Researcher: The target is a beta-lactamase from Campylobacter: MKKVILILFCILFSWGKNLDTTKLENECALNNVESCTDLIYIYLDRNERDKMSAMANKACELGSPHSCLFLGNIYLQKDTLAQEKEEGLRLYNKACELKNAFACYTLALIYETGDAGVLQDKNRAKNYCKKACELDLEEACSMLKNF

The starting binder is an 83-residue minibinder: DFMEAIEEAYDALEEIFPDDEEFLELAYEAIKEELEKRFKGRKDDDDDDDDDDGFSGDELFWMYNMMRQIAFILELRKKLRQR

Structure prediction before any mutation:
């Protein structure tokens, strides 16, 4: 509890509010993926949503599955437009292709339930479930048995 | 030490969500996978790293992102169980 609460409070209490971002920005401009993802958190913490989204997009293009997933979650929020939900699903698929097992598993669940503005599609759900199982996610392997 | 770090993180999560077995199972797998990547990628200093204040921005971003992802997964699994 105390350690996890401290982790959550560190996220909420802006570890990065006073950091000079110049070094990280220069490193990210040189395509250092970790520097780009550091900046996502710093800009998120500062509530600089446009800068945060720009860094997440760049990190996703550089092959960060966590950054693709993060952007996908923003687009899949309940009150987004159908066109935005389509983009969120595309970003989830990119994260899955970049070997993020949780992204693959989440897509399997989305198509099995018909959530996020898609029609239920059991064939797509099975295919994403296979991908997640191949990435050693036990929960996906268990789900695959039910197809 | 690596396994000790996994157990410490898991114990902390179990203290917050003591009866949420599904969340803890997914969290354990996520923590284990991420620590394996970071251990593999480090040169492995001894325990005398005095510029290590805990978590980098990248690590905090990963934790935030994974907690949100697990919550979404559990919401979807709940919908499957209700059909």
């Amino acid at each position: 509890m105390k350690k996890v609460i401290l982790i959550l409070f560190c996220i909420l209490f802006s570890w990065g509010k006073n950091l000079d971002t110049t070094k990280l920005e220069n490193e990210c401009a040189l395509n250092n993926v970790e520097s780009c993802t550091d900046l996502i958190y710093i800009y998120l913490d500062r509530n600089e949503r446009d800068k945060m989204s720009a860094m997440a997009n760049k990190a996703c293009e550089l092959g960060s599955p966590h950054s693709c997933l993060f952007l996908g979650n923003i687009y899949l929020q309940k009150d987004t437009l159908a066109q935005e939900k389509e983009e969120g699903l595309r970003l989830y698929n990119k994260a899955c292709e970049l070997k993020n097992a949780f992204a693959c598993y989440t897509l399997a669940l989305i198509y099995e339930t018909g959530d996020a503005g898609v029609l239920q599609d059991k064939n797509r759900a099975k295919n994403y479930c296979k991908k997640a199982c191949e990435l050693d996610l036990e929960e996906a392997c268990s789900m695959l048995k039910n197809f | 030490d690596f396994m000790e770090a996994i157990e410490e993180a898991y114990d902390a999560l179990e203290e917050i969500f003591p009866d949420d077995e599904e969340f803890l199972e997914l969290a354990y797998e996520a923590i284990k996978e991420e620590l394996e990547k970071r251990f593999k990628g480090r040169k492995d200093d001894d325990d005398d790293d005095d510029d290590d204040d805990g978590f980098s921005g990248d690590e905090l971003f990963w934790m935030y992102n994974m907690m949100r992802q697990i919550a979404f997964i559990l919401e979807l699994r709940k919908k499957l169980r209700q059909r």

Where does it sit?

Modeller: The binder's third helix lies along target helices bearing Y41, H66, F70, Y92, F102, Y105 and L109, and its first helix meets the target's N-terminus. All structures and effects on binding here are computed predictions, not measurements. Each candidate is compared with the reference, the best design so far.

Researcher: Rate E15A/F72M: helps, hurts, or neutral? Binder E15 has no steady contact, while F72 rests on target Y92, T106 and I110.

Modeller: It is predicted to hurt. No reliable bound arrangement emerges, so the contacts cannot say which substitution is responsible.

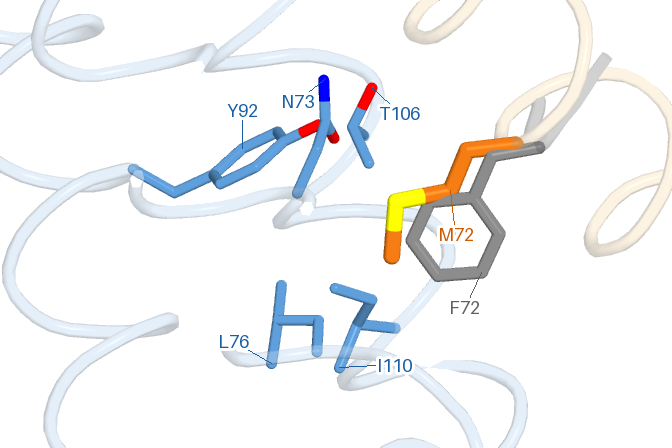
F72M near target Y92, T106 and I110, with the old side chain gray, the new one orange and target residues blue, as in every close-up. These views use one predicted model apiece and draw its polar contacts as dashes; some don't hold up in repeat predictions, and the text doesn't count them.

Researcher: Does A30R/F72R sacrifice binding strength? Binder A30 touches target F102, and F72 has the same neighbours as before.

Modeller: No, predicted strength improves greatly, and this becomes the reference. R30 keeps F102 and hydrogen-bonds to the backbone of target L135 and D136, while R72 hydrogen-bonds to target Y92. Arginine's reach and donor groups probably suit both spots, though the credit cannot be divided.

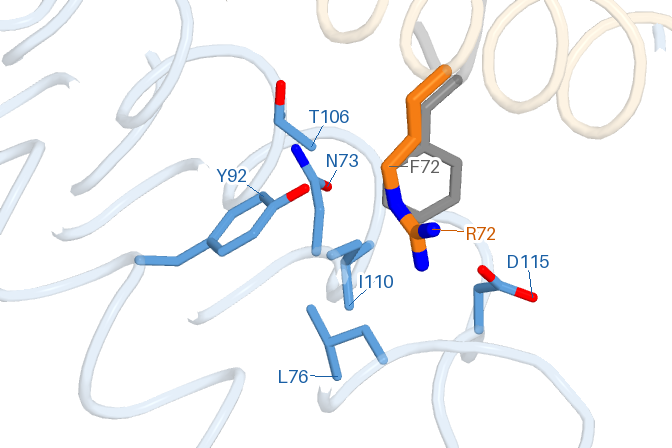
F72R beside target Y92, T106 and D115.

Researcher: Does A9I/F61M bind more tightly or more loosely? Binder A9 touches target L8, and F61 lies against target I40, S67 and F70.

Modeller: Far more loosely, by prediction, with no dependable placement. Methionine may be a poor replacement for a flat ring, or isoleucine may crowd position 9.

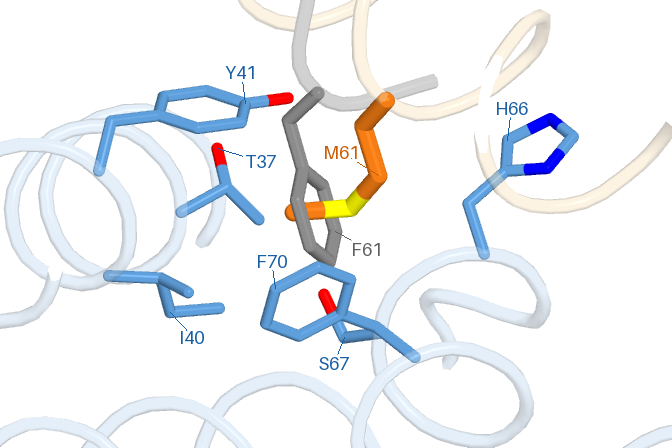
F61M among target I40, S67 and F70.

Researcher: Rate F17H/L76M. Binder F17 touches target M1, and binder L76 covers target L109, I110 and D115.

Modeller: It hurts badly in the prediction. H17 holds no steady contact, and M76 keeps L109 and I110 but leaves D115. Binder R77 and K79 lose packing too, so the end of the third helix may sit less snugly.

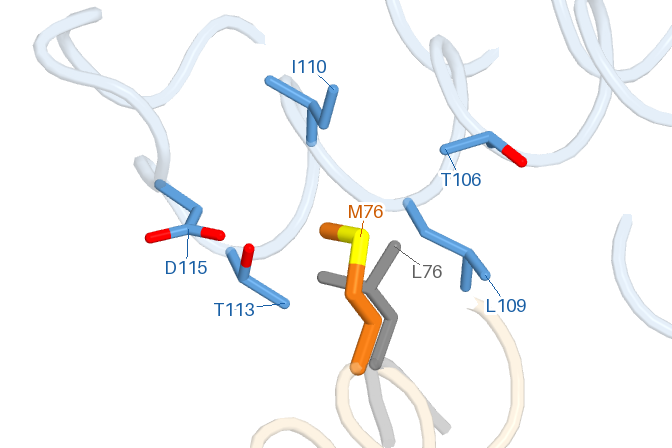
L76M facing target L109, I110 and D115.

Researcher: Does D58K/F61N/M66L/R83N sacrifice strength? Binder D58 hydrogen-bonds to target T37 and D38, despite sharing the latter's charge. F61 sits on target I40, S67 and F70, M66 on target F102, and R83 on target T113.

Modeller: Yes, predicted strength falls. K58 forms a salt bridge with D38 and N61 moves to target L12 and Y41, but L66 and N83 have no lasting partners. The lost packing plausibly outweighs the better charge match.

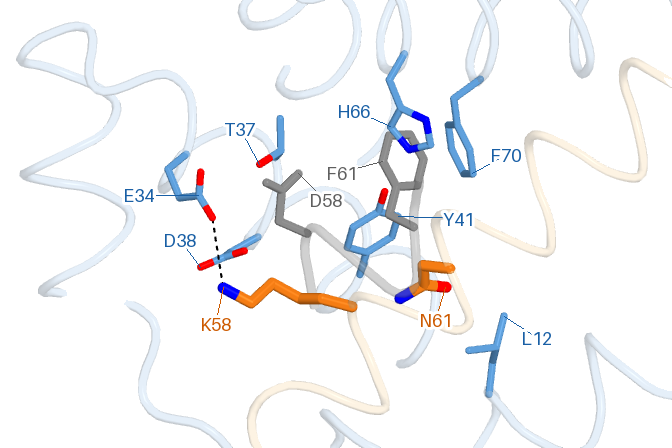
F61N and D58K near target D38, Y41 and F70.

Researcher: Is Y64F/R72E tighter or looser? Binder Y64 nestles against target L8, L12 and F70, and R72 bonds to target Y92.

Modeller: Much looser, as modelled, and the binder finds no convincing position. I suspect the charge reversal, since target D115 is nearby, but Y64F is not tested separately.

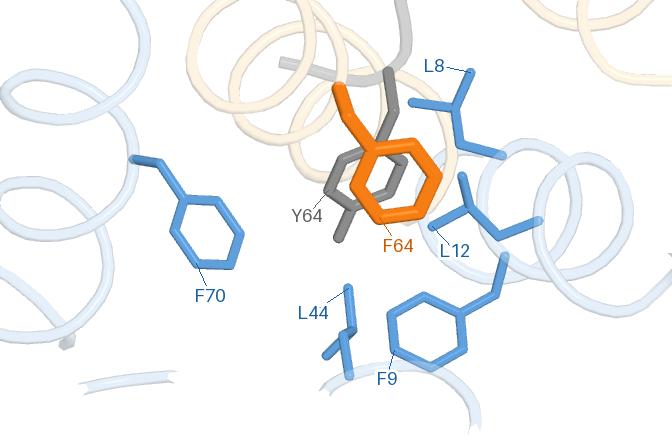
Y64F laid onto the earlier design's pose, near target L8, L12 and F70.

Researcher: Rate E15I/R68T/R72V/L76D. Binder E15 grazes target K3, and R68 grazes target L8 and Q77. R72 bonds to target Y92, and binder L76 covers target L109, I110 and D115.

Modeller: It is expected to hurt severely, and the placement is unreliable. Valine cannot make arginine's hydrogen bond, and aspartate would bring negative charge to a greasy patch beside another aspartate. Either could contribute.

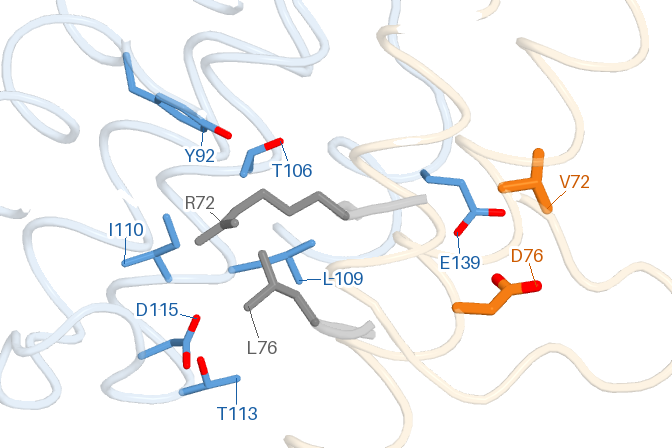
R72V and L76D laid onto the earlier design's pose, near target Y92, L109 and D115.

Researcher: Does R30Y/F61L cost strength? Binder R30 holds target F102 and the L135 and D136 backbone, while F61 meets target I40, S67 and F70.

Modeller: Yes, the prediction is weaker, and the binder shifts. Y30 keeps F102 without the backbone bonds. L61 retains phenylalanine's partners and adds target T37 and H66, so touching more residues need not mean a better design.

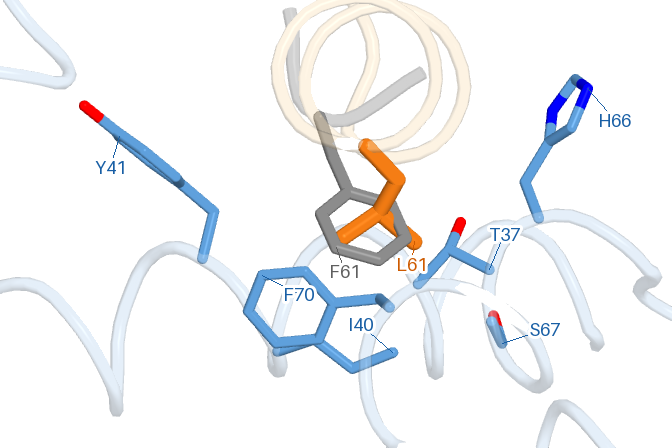
F61L among target T37, I40, H66 and F70.

Researcher: Is Y64I/E75L tighter or looser? Binder Y64 contacts target L8, L12 and F70, and E75 contacts target M1.

Modeller: Looser, in the prediction. I64 trades those partners for target Y41, L75 makes no steady contact, and binder F2 and I6 leave target I11. The hold on the target's hydrophobic N-terminal stretch appears to slip.

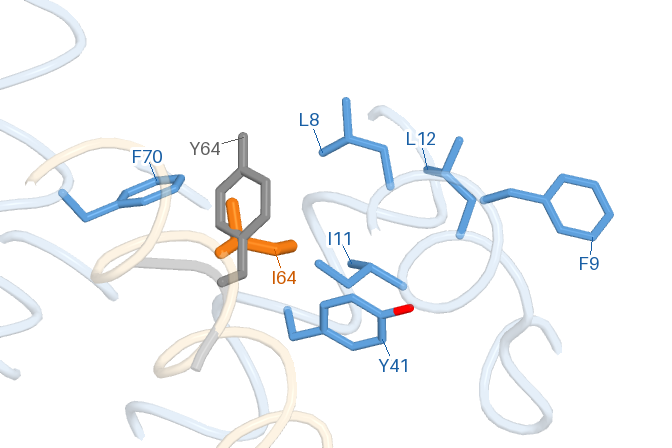
Y64I near target L8, L12, Y41 and F70.

Researcher: Rate A12G/Y64F/L76G/R83Q. Binder A12 brushes target V4 and I7, and Y64 meets target L8, L12 and F70. Binder L76 covers target L109, I110 and D115, and R83 touches target T113.

Modeller: It is predicted to hurt. F64 keeps L12 and F70, but G12 loses contact, and G76 and Q83 only skim the surface. Glycine offers no side chain for packing and tends to destabilize helices, and both effects may matter.

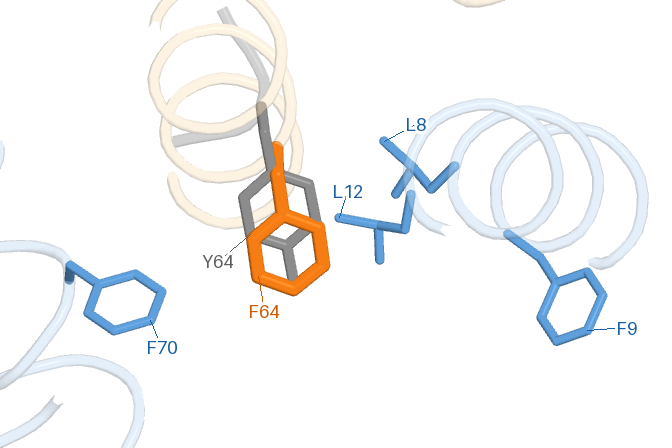
Y64F beside target L8, L12 and F70.

Researcher: Does R72Y/L76Q sacrifice strength? It replaces binder R72, bonded to target Y92, and binder L76, on target L109, I110 and D115.

Modeller: Yes, the computed loss is large. Y72 lies on target T106 and I110 without the Y92 bond, and Q76 hydrogen-bonds to D115 but leaves I110. The new contacts apparently cannot replace a positive charge and leucine's nonpolar fit.

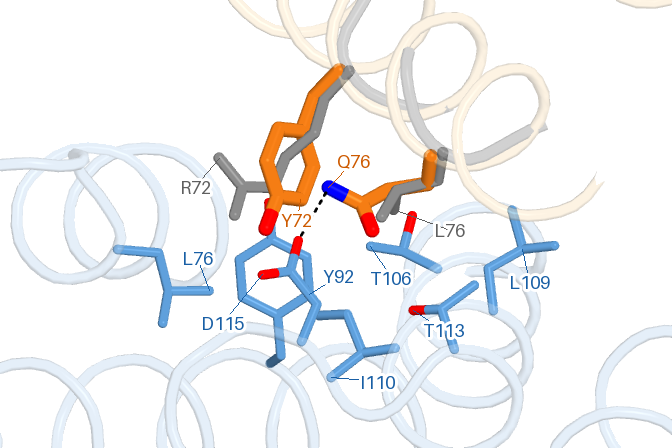
L76Q and R72Y near target T106, L109, I110 and D115.

Researcher: Is E8K/Q69M tighter or looser? Binder E8 barely reaches target I7. Q69 touches target L69 and hydrogen-bonds to target N73, Y92 and T106.

Modeller: Tighter, by prediction, making this the reference. K8 has no steady partner, while binder M69 fits against target L69, Y92 and F102. Methionine is the likelier contributor, since this largely nonpolar pocket may reward packing more than buried hydrogen bonds.

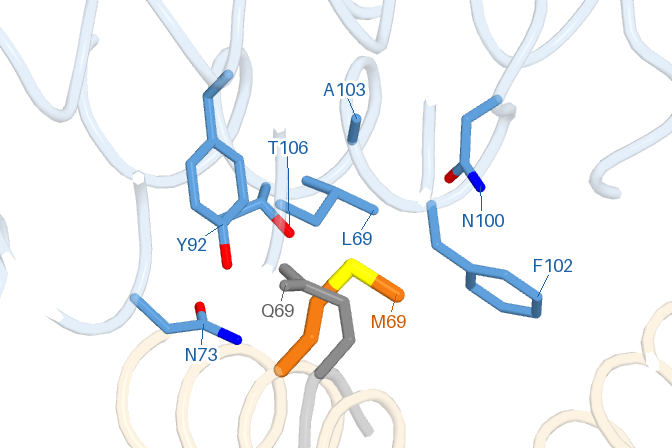
Q69M among target L69, Y92 and F102.

Researcher: Rate R68I/R72S. Binder R68 skims target N73 and Q77. R72 now rests on target L76 and T106, bonding to the backbone of that leucine.

Modeller: It hurts greatly, as modelled. I68 gains packing on target L8 and N73, but S72 holds nothing steadily. Serine is probably too short to reach arginine's partners.

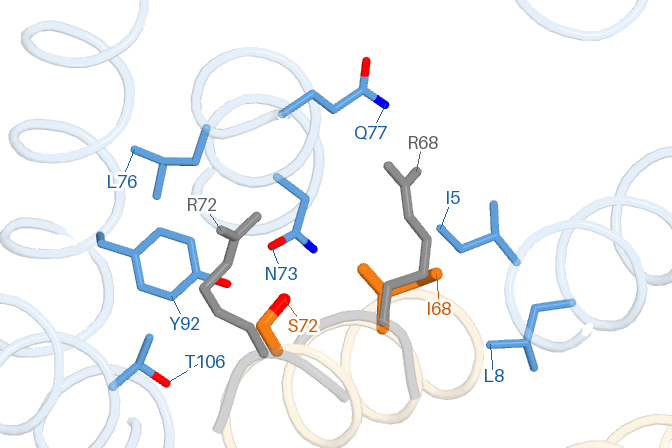
R72S and R68I near target L8, N73, L76 and T106.

Researcher: Does D58I/W62Y/Y64L/R68T sacrifice strength? Binder D58 sits near the like-charged target D38, and W62 covers target T37, I40, H66 and S67. Y64 now lacks steady contact, and R68 skims target N73 and Q77.

Modeller: No, predicted strength improves, and this is the new reference. I58 lies on target D38 and Y41, Y62 on H66, L64 on target L8 and L12, and T68 on N73. Binder R38 also gains a salt bridge to target D38. Removing the repulsion and renewing hydrophobic contact may both help, but no substitution is isolated.

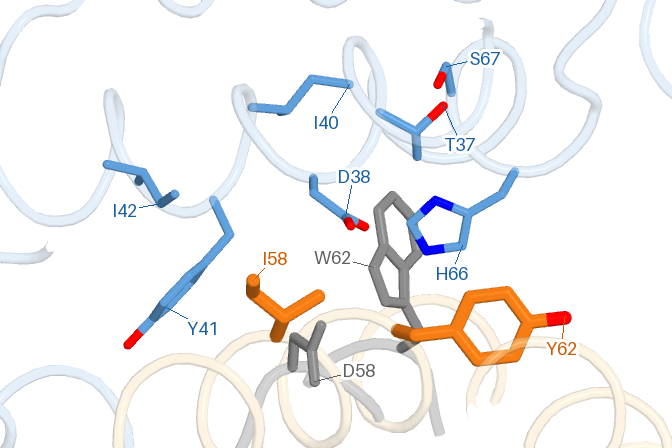
W62Y and D58I near target D38, Y41 and H66.

Researcher: Is R30Y/R72E tighter or looser? Binder R30 holds target F102, L135 and D136, and R72 holds target L76 and T106.

Modeller: Far looser, according to the prediction. Y30 keeps F102 but swaps the backbone bonds for one to target N100, and E72 only grazes target M1. Losing both positive charges probably suits this acidic neighbourhood poorly.

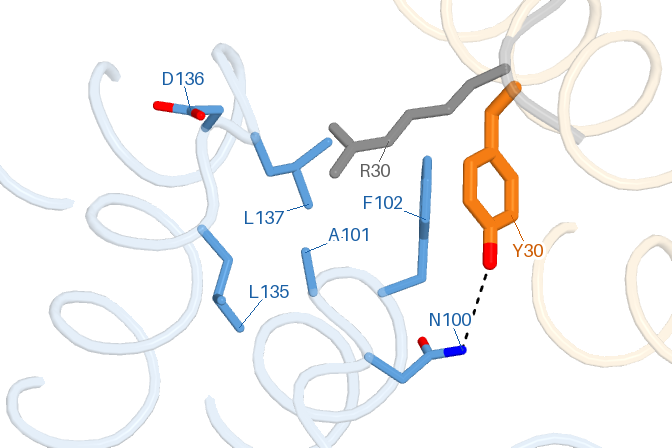
R30Y beside target N100, F102, L135 and D136.

Researcher: Rate R72K/K79Q. Binder R72 holds target L76 and T106, while K79 touches target T113 and forms a salt bridge with target D115.

Modeller: Neutral, by prediction, so the reference stays. K72 takes over the D115 salt bridge as Q79 fades to light contact. That suggests positive charge at 72 matters more than arginine specifically.

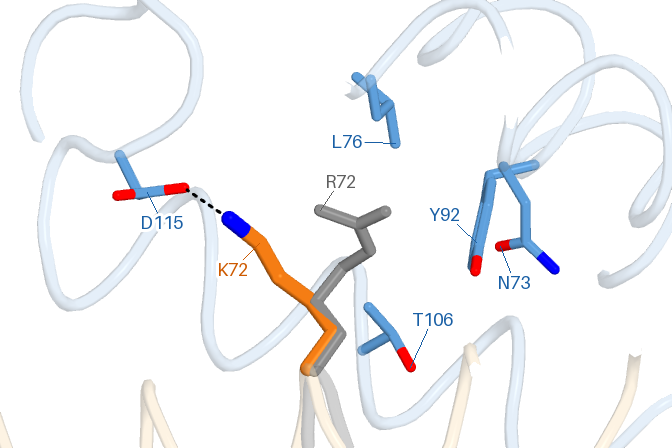
R72K near target L76, T106 and D115.

Researcher: Does A9N/I73L cost strength? Binder A9 touches target L8, and I73 sits among target F102, Y105, T106 and L109.

Modeller: Yes, modelled binding weakens. N9 still touches L8, while L73 loses L109. Isoleucine's branching may fit this hollow better, although a polar asparagine against leucine could also be costly.

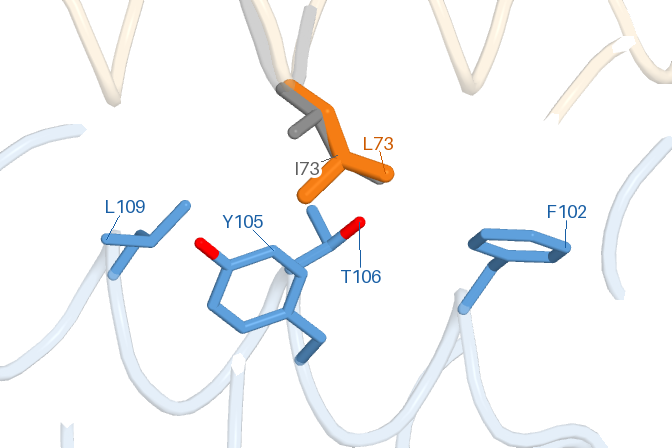
I73L among target F102, Y105, T106 and L109.

Researcher: Is G57M/I73D tighter or looser? Binder G57 brushes target W15 and Y41, and I73 occupies that same hollow.

Modeller: Much looser, in the prediction, with no trustworthy bound arrangement. Burying aspartate among nonpolar side chains is a likely penalty, though methionine's added bulk could contribute.

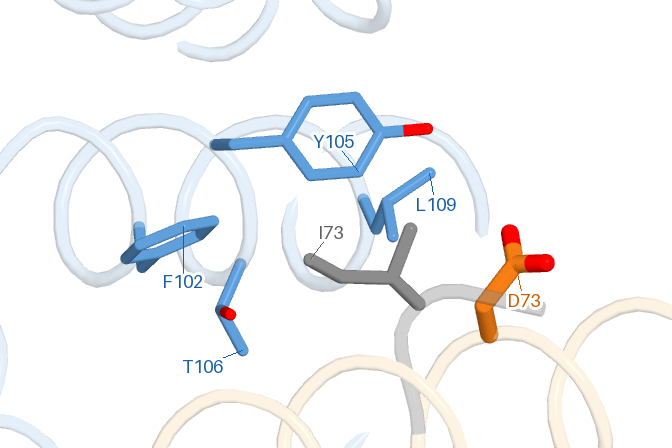
I73D near target F102, Y105 and L109.

Researcher: Rate E25R/F61Y. Binder E25 has no steady contact, and F61 lies against target I40, Y41, H66 and F70.

Modeller: It is predicted to help, and becomes the reference. R25 has no steady contact either. Y61 settles among target F13, W15, Y41, L44 and D45, hydrogen-bonding to D45 and the backbone of target I11. Tyrosine probably accounts for the gain, keeping a ring while adding a hydroxyl anchor, but a charge effect from R25 remains possible.

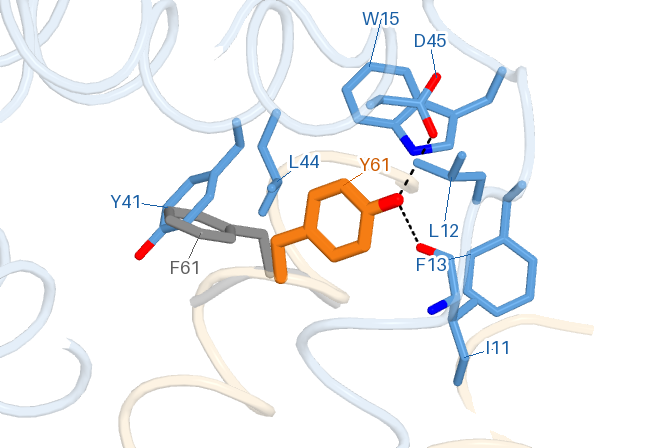
F61Y among target I11, F13, W15, Y41 and D45.

Researcher: Which design is best overall?

Modeller: That candidate, which carries E8K/E25R/A30R/D58I/F61Y/W62Y/Y64L/R68T/Q69M/F72R. It is predicted to bind far better than the start, with a confidently modelled interface: DFMEAIEKAYDALEEIFPDDEEFLRLAYERIKEELEKRFKGRKDDDDDDDDDDGFSGIELYYMLNMMTMIARILELRKKLRQR

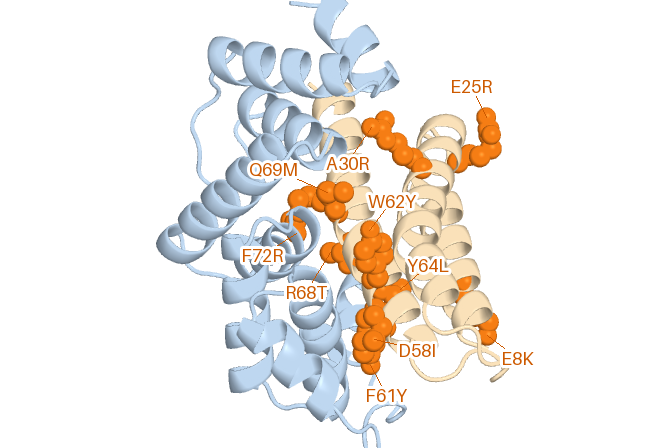
The final complex, with the target pale blue, the binder pale orange and side chains that differ from the start as orange spheres.

Researcher: What does this target want from a binder?

Modeller: The predictions favor a helix with nonpolar side chains along its contact face and positive charges alongside. Binder position 61 suits an aromatic ring, particularly tyrosine reaching target Y41 and D45, flanked by isoleucine at 58 and leucine at 64. Binder M69 and I73 fill the region around target Y92, F102 and Y105, and binder L76 covers target L109 and I110.

They also favor arginine at binder 30, bonding to the target's L135 and D136 backbone, and a long positive side chain at binder 72, near target L76, T106 and D115. Lysine fares about as well as arginine there in the one pairing tried.

They disfavor neutral or acidic residues at binder 72, tyrosine at 30, non-aromatic residues at 61, and the replacements tried at 73 and 76, especially aspartate. Every candidate combines substitutions, so these preferences are inferred, and the most persuasive are those that recur, at 61, 72 and 76.